The starting design is a 73-residue helical minibinder that rests mainly on helices of its target, a DinB-like domain-containing protein from Chloroflexota. All structures and binding effects here are computed, not measured.

Target: MDFRDVTLQAIVDFSTQLDAALDGLTPEQWRWRPAPNANHIMWTVWHLTRIEDMWINWYLSDNGERWKTRGWAEKFGMPPDDRWGVGDTTEQVGSFPEVAAEIVAGYRADVLESVGPVIRALSEADLETTNPDRSPLPHPRPAPTFNWVLARIPVECSQHIGQVAYIRGLMPDQEGWRG

Starting binder: SDDELTDEEKELVELLESADPETKRALRSQIMKAMGPKAFLKFAKKINDKHVKYFLLSHYYLWRILNGDDDDQ

The predicted pose of the binder on its target:
């Protein structure tokens, strides 16, 4: 067991928790907003999956984002661009396409397929590596080390999964959902 | 042929489709234990119903993350 196993275990854990939080949601519940300016579950799941895809397939490896290379942007009815959701406006969240839950599940599964192979290919020497040409961080922030990214992925994704669970618990027919 | 579901496999898909969420998750785990991971992946890839397909594929990929590809036996 080494540094790779810590991140991989965390990814399995948050992915399993996300599955539980999404289980049984109707199309209306996927897009339900607790307030006019709030995110909805569809946007939040797309956002966290795009971020996972970008770090795993674009920053940590040369695979290319599955969003662009595997036709997922088209299946979502969206352009294959670098809009990961950071800085999205209330209007952009509200106009997010109605996407079938199985399309979201397919994108998530395709990203999960890449996680093990990419992370297990890393060595301890890679921990101090950066990839300045592929950093999503806004200038002038320096490109992060791979070590930082390995910690960041589960932290960021878990924050958004907490948001998903919280939104679900606010729904009238899901009152107090505590999964 | 190899890309078509057997009658037994069709019955498994119908069982998964009809089960409640908790039972569906238990069945997914039981099916993979019974088939083994290699056969489970092949089964999942043959399924046309995208909901069931990705429900099984995500389970396989989560298992593989923890276990790796070195267990082909």

The binder's fourth helix supplies most of the interface. Its Tyr61, Leu62, Ile65 and Leu66 cover a largely nonpolar patch around target Val12 and Leu112, while its Arg64 pairs with target Glu113. Earlier in that helix, Tyr54 lies on target Ala105 and Gly106, and Lys50 and His51 meet target Glu102. From the second helix, Pro21 and Arg25 reach target Asp23.

Each variant makes substitutions in the parent sequence, the best binder so far, and is compared with it.

## Variant 1: position 50

Lysine 50 to glutamine is predicted to leave binding about the same. Both side chains rest against target Glu102, suggesting that the positive charge contributes little. The parent keeps lysine.

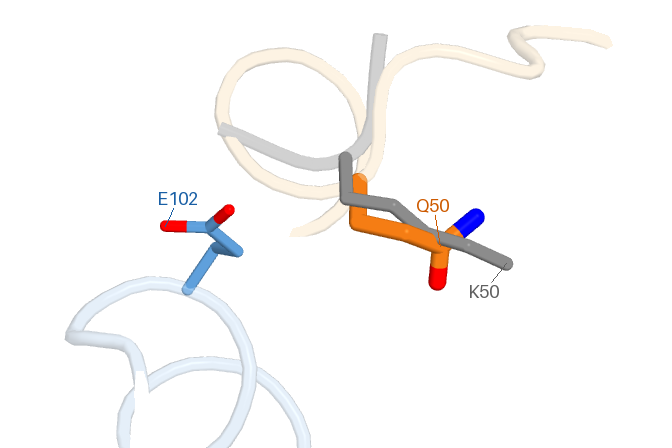
Lysine 50 to glutamine beside target Glu102, with the old side chain gray, the new one orange and target residues blue. Dashes in these pictures mark polar contacts in a single prediction; the text goes by what most predictions agree on, which may be fewer bonds.

## Variant 2: position 62

Leucine 62 to lysine is computed to be favorable. Lysine preserves the contacts with target Val12 and Leu112, adds Ser15, hydrogen-bonds to Thr16 and forms a salt bridge with Asp19. Binder Ile65 also gains contact with target Leu112. Lysine probably suits this border because its hydrocarbon stem covers nonpolar surface while its charged tip reaches polar neighbors. This variant becomes the parent sequence.

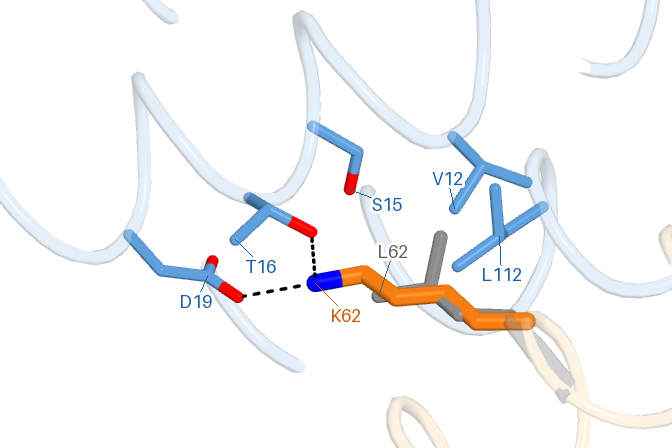
Leucine 62 to lysine among target Val12, Ser15, Thr16, Asp19 and Leu112.

## Variant 3: positions 25, 50, 61, 62

Together, arginine 25 to lysine, lysine 50 to tyrosine, tyrosine 61 to glutamate and lysine 62 to tryptophan are predicted to diminish binding sharply. No reliable binding arrangement emerges. Tryptophan cannot replace the salt bridge to target Asp19, and glutamate would put negative charge near target Glu113, but neither can be blamed alone.

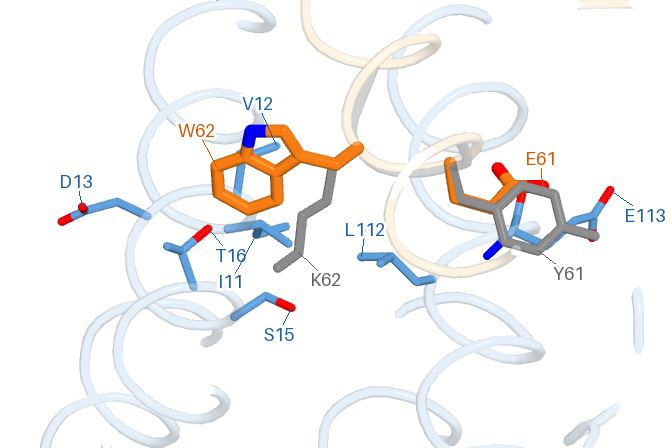
Lysine 62 to tryptophan and tyrosine 61 to glutamate, overlaid on the earlier pose near target Val12, Leu112 and Glu113.

## Variant 4: position 58

Serine 58 to asparagine is computed to be unfavorable. Serine only grazes target Leu112, whereas asparagine hydrogen-bonds to target Asp19, already the partner of binder Lys62. The new bond may not repay the cost of stripping water from the amide.

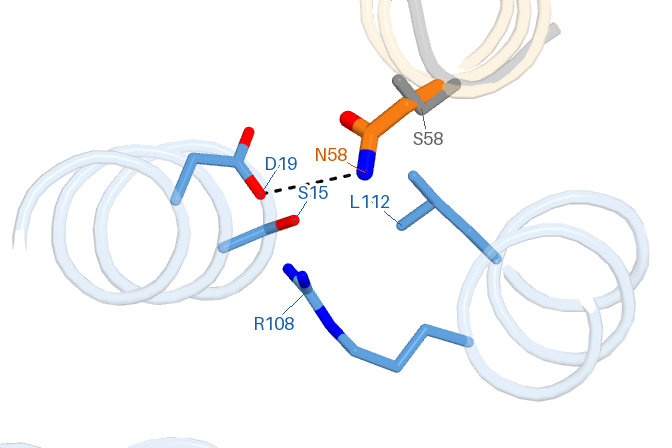
Serine 58 to asparagine near target Ser15, Asp19, Arg108 and Leu112.

## Variant 5: positions 34, 50, 60, 64

This variant combines alanine 34 to glutamate, lysine 50 to leucine, tyrosine 60 to glutamate and arginine 64 to valine, and is computed to be strongly unfavorable. Its placement is uncertain. In the parent, Ala34 and Tyr60 have no steady target partner, but Arg64 holds target Glu113 by both side chain and backbone. Valine can make neither bond, which plausibly contributes.

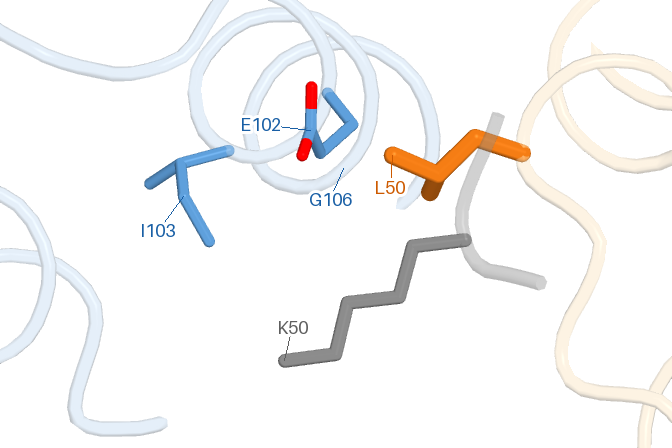
Lysine 50 to leucine, overlaid on the earlier pose near target Glu102, Ile103 and Gly106.

## Variant 6: positions 54, 62, 64, 66

Changing tyrosine 54 to aspartate, lysine 62 to alanine, arginine 64 to glutamine and leucine 66 to isoleucine is predicted to diminish binding greatly. The complex cannot be modelled with confidence. Removing the positive partners of both target Asp19 and Glu113 is one likely cost, and losing the ring over target Ala105 is another.

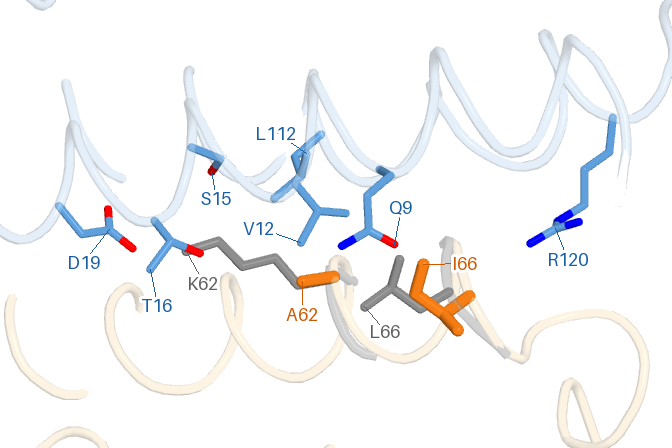
Lysine 62 to alanine and leucine 66 to isoleucine near target Gln9, Val12 and Asp19.

## Variant 7: positions 21, 50, 62, 66

Proline 21 to asparagine, lysine 50 to histidine, lysine 62 to leucine and leucine 66 to valine are jointly computed to be unfavorable. Asn21 gains a hydrogen bond to target Asp23, and binder Tyr54 reaches target Trp72. However, Leu62 gives up the bonds to target Thr16 and Asp19, Val66 loses target Gln9, and His50 only brushes target Glu102. The losses appear to outweigh the gains.

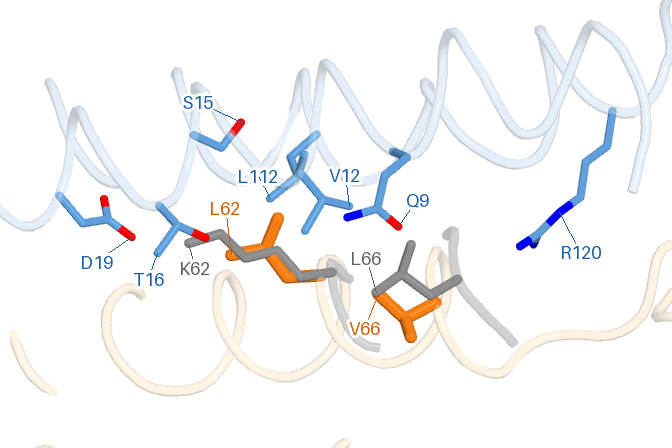
Lysine 62 to leucine and leucine 66 to valine near target Gln9, Val12, Thr16 and Asp19.

## Variant 8: positions 54, 58, 61, 66

With tyrosine 54 to isoleucine, serine 58 to leucine, tyrosine 61 to glycine and leucine 66 to glutamine, predicted binding diminishes steeply. The binder finds no dependable seat. Glycine removes the ring covering target Ala109, Leu112 and Glu113 and tends to destabilize helices, although its effect is not isolated here.

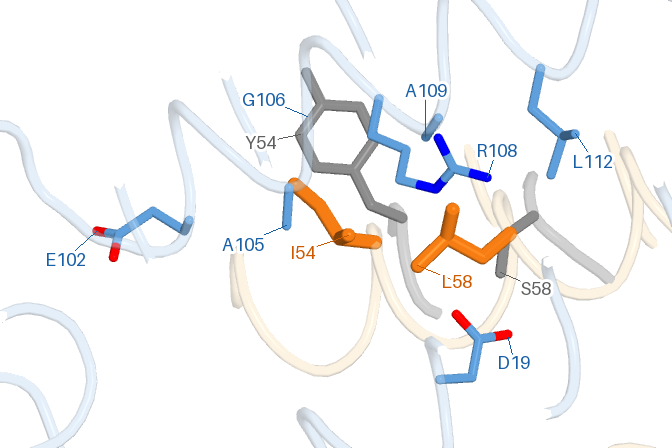
Tyrosine 54 to isoleucine and serine 58 to leucine near target Ala105, Gly106, Arg108 and Ala109.

## Variant 9: positions 7, 50, 51, 58

Together, aspartate 7 to glutamate, lysine 50 to glutamine, histidine 51 to glycine and serine 58 to leucine are predicted to boost binding. Leu58 now lies against target Arg108 and Ala109, while contacts at the other three positions are essentially unchanged. Binder Lys62 loses its hydrogen bond to target Thr16. Leucine may fill space that serine leaves empty, but the credit belongs to the group. All four substitutions enter the parent sequence.

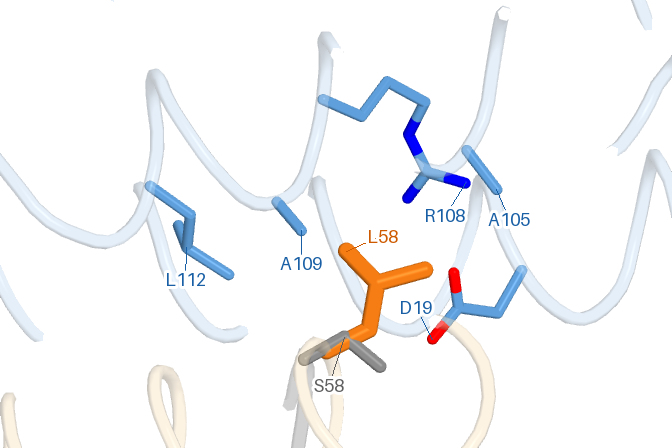
Serine 58 to leucine near target Arg108, Ala109 and Leu112.

## Variant 10: positions 54, 64, 65, 66

Tyrosine 54 to leucine, arginine 64 to aspartate, isoleucine 65 to glutamine and leucine 66 to methionine are computed to be highly unfavorable as a set. With no trustworthy pose, the explanation rests on the parent's contacts. Aspartate could repel target Glu113, and glutamine would bring a polar group among target Leu8, Val12, Leu112 and Val115.

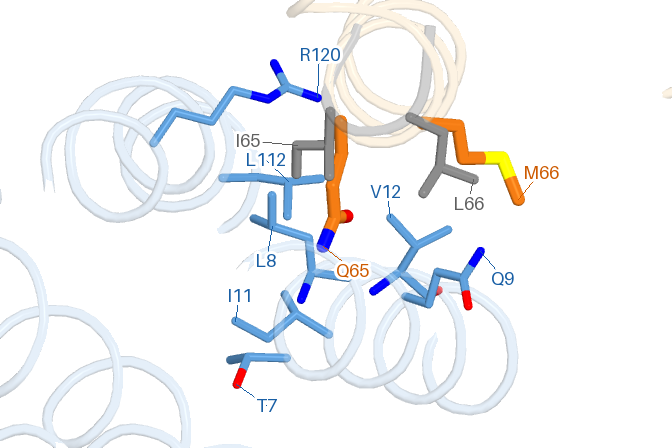
Isoleucine 65 to glutamine and leucine 66 to methionine, overlaid on the earlier pose near target Leu8, Gln9, Val12 and Leu112.

## Variant 11: positions 51, 54, 62, 66

Combining glycine 51 to alanine, tyrosine 54 to arginine, lysine 62 to glutamate and leucine 66 to phenylalanine is predicted to diminish binding severely. How this variant would dock is unclear. Among several possible causes, the charge reversal at position 62 would turn attraction to target Asp19 into repulsion.

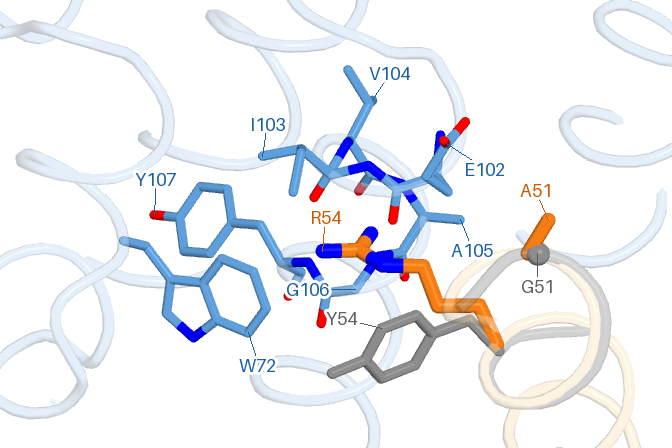
Tyrosine 54 to arginine and glycine 51 to alanine, overlaid on the earlier pose near target Trp72, Glu102, Ala105 and Gly106.

## Variant 12: position 66

On its own, leucine 66 to glutamate is computed to be strongly unfavorable. Leucine sits against target Gln9 and Val12, whereas the variant has no well-defined placement. A carboxylate is costly to bury against valine, so this site probably needs nonpolar cover.

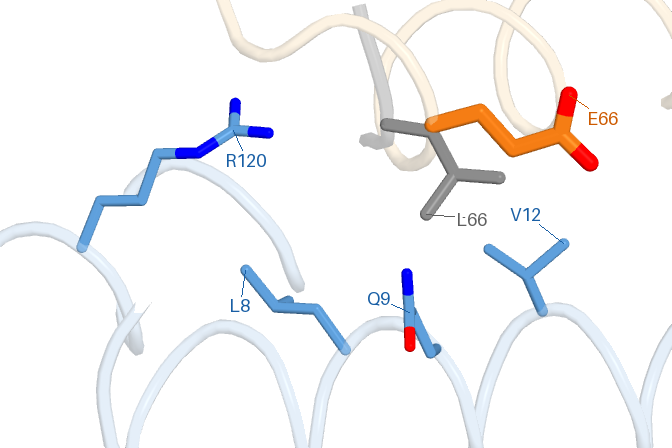
Leucine 66 to glutamate, overlaid on the earlier pose near target Leu8, Gln9, Val12 and Arg120.

## Variant 13: position 62

Lysine 62 to serine is predicted to diminish binding. Serine only skims target Val12, Ser15 and Leu112 and loses the salt bridge to Asp19, while binder Arg64 loses its hydrogen bond to the backbone of target Glu113. Binder Arg28 takes up Asp19 and binder Arg25 meets target Ala20, apparently without compensating.

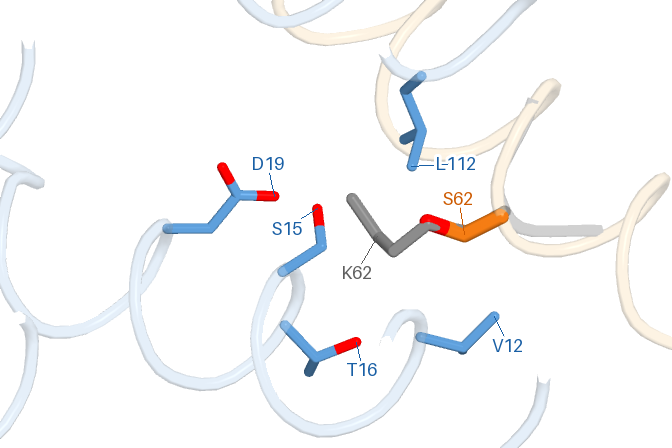
Lysine 62 to serine near target Val12, Ser15, Asp19 and Leu112.

## Variant 14: positions 18, 21, 48, 51

Serine 18 to lysine, proline 21 to glutamate, asparagine 48 to aspartate and glycine 51 to arginine are computed to be roughly neutral together. Positions 18 and 48 still lack steady target contacts. Glu21 keeps touching target Asp23 but brings like charges close, and Arg51 makes fuller contact with target Glu102. These effects may be small or may cancel, and the parent sequence stands.

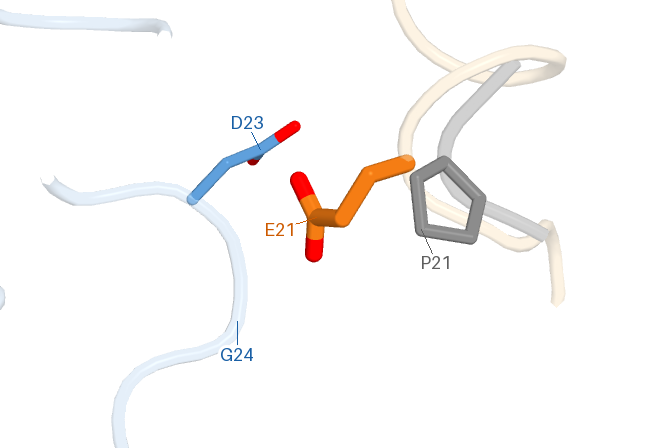
Proline 21 to glutamate beside target Asp23 and Gly24.

## Variant 15: position 58

For leucine 58 to phenylalanine, the prediction is greatly diminished binding. The ring retains target Arg108 and Ala109 and adds Ser15, Asp19 and Leu112. Binder Lys62 trades its contact with target Ser15 for a hydrogen bond to Thr16, and binder Tyr54 gains target Trp72. These contacts do not explain the loss, though the ring may crowd the charged Asp19.

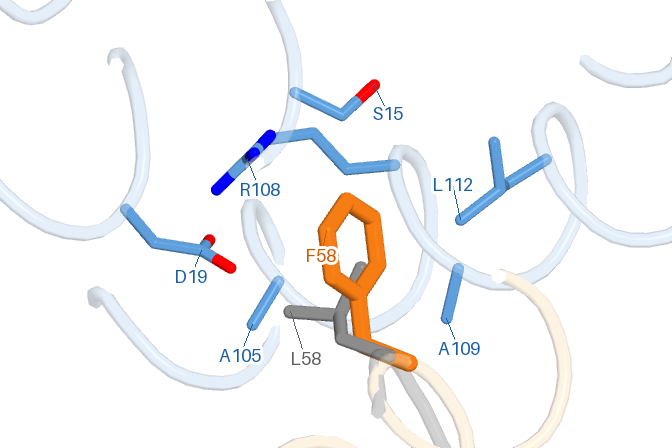
Leucine 58 to phenylalanine among target Ser15, Asp19, Arg108, Ala109 and Leu112.

## Variant 16: positions 57, 62, 65, 66

Leucine 57 to threonine, lysine 62 to alanine, isoleucine 65 to phenylalanine and leucine 66 to asparagine are computed to be very unfavorable in combination. No convincing complex results. Alanine cannot pair with target Asp19, phenylalanine may overfill the isoleucine's site, and asparagine would be a polar neighbor for target Val12.

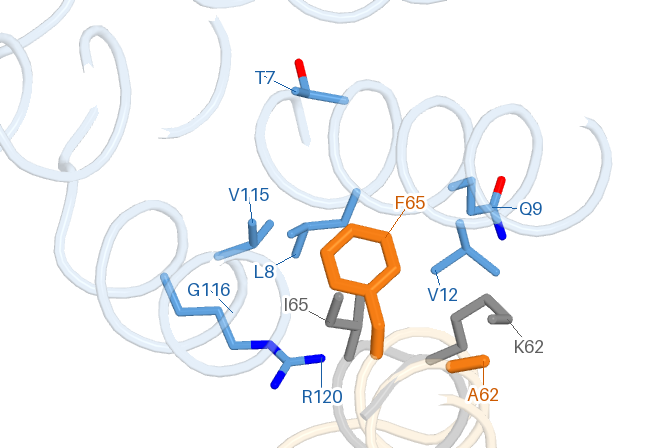
Isoleucine 65 to phenylalanine and lysine 62 to alanine, overlaid on the earlier pose near target Leu8, Val12, Val115 and Arg120.

## What this target wants

Variant 9 is the best design overall and is predicted to bind far better than the start. It carries leucine 62 to lysine from variant 2, plus aspartate 7 to glutamate, lysine 50 to glutamine, histidine 51 to glycine and serine 58 to leucine.

Final binder: SDDELTEEEKELVELLESADPETKRALRSQIMKAMGPKAFLKFAKKINDQGVKYFLLLHYYKWRILNGDDDDQ

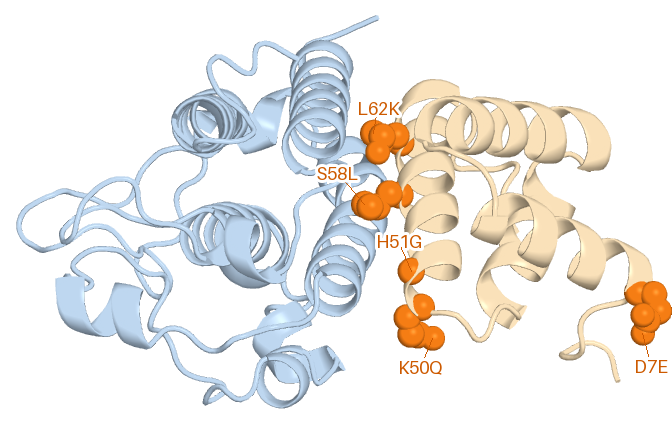
The final complex, with the target pale blue, the binder pale orange and side chains that differ from the start as orange spheres.

The predictions favor a fourth helix with a nonpolar face bordered by positive charges. Single substitutions give the clearest guidance. Position 62 prefers lysine, spanning target Val12 and Asp19, to leucine or serine. Position 66 strongly prefers leucine to glutamate. Position 58 appears to suit a medium aliphatic side chain against target Arg108 and Ala109, with asparagine and phenylalanine both disfavored.

Combined substitutions more tentatively support keeping tyrosines at 54 and 61 over the target helix, isoleucine at 65 in the nonpolar patch, and arginine at 64 against target Glu113. Binder positions 21, 50 and 51 seem more tolerant. The predictions argue against acidic residues on the helix's contact face, and against assuming that extra bulk or another hydrogen bond means tighter binding.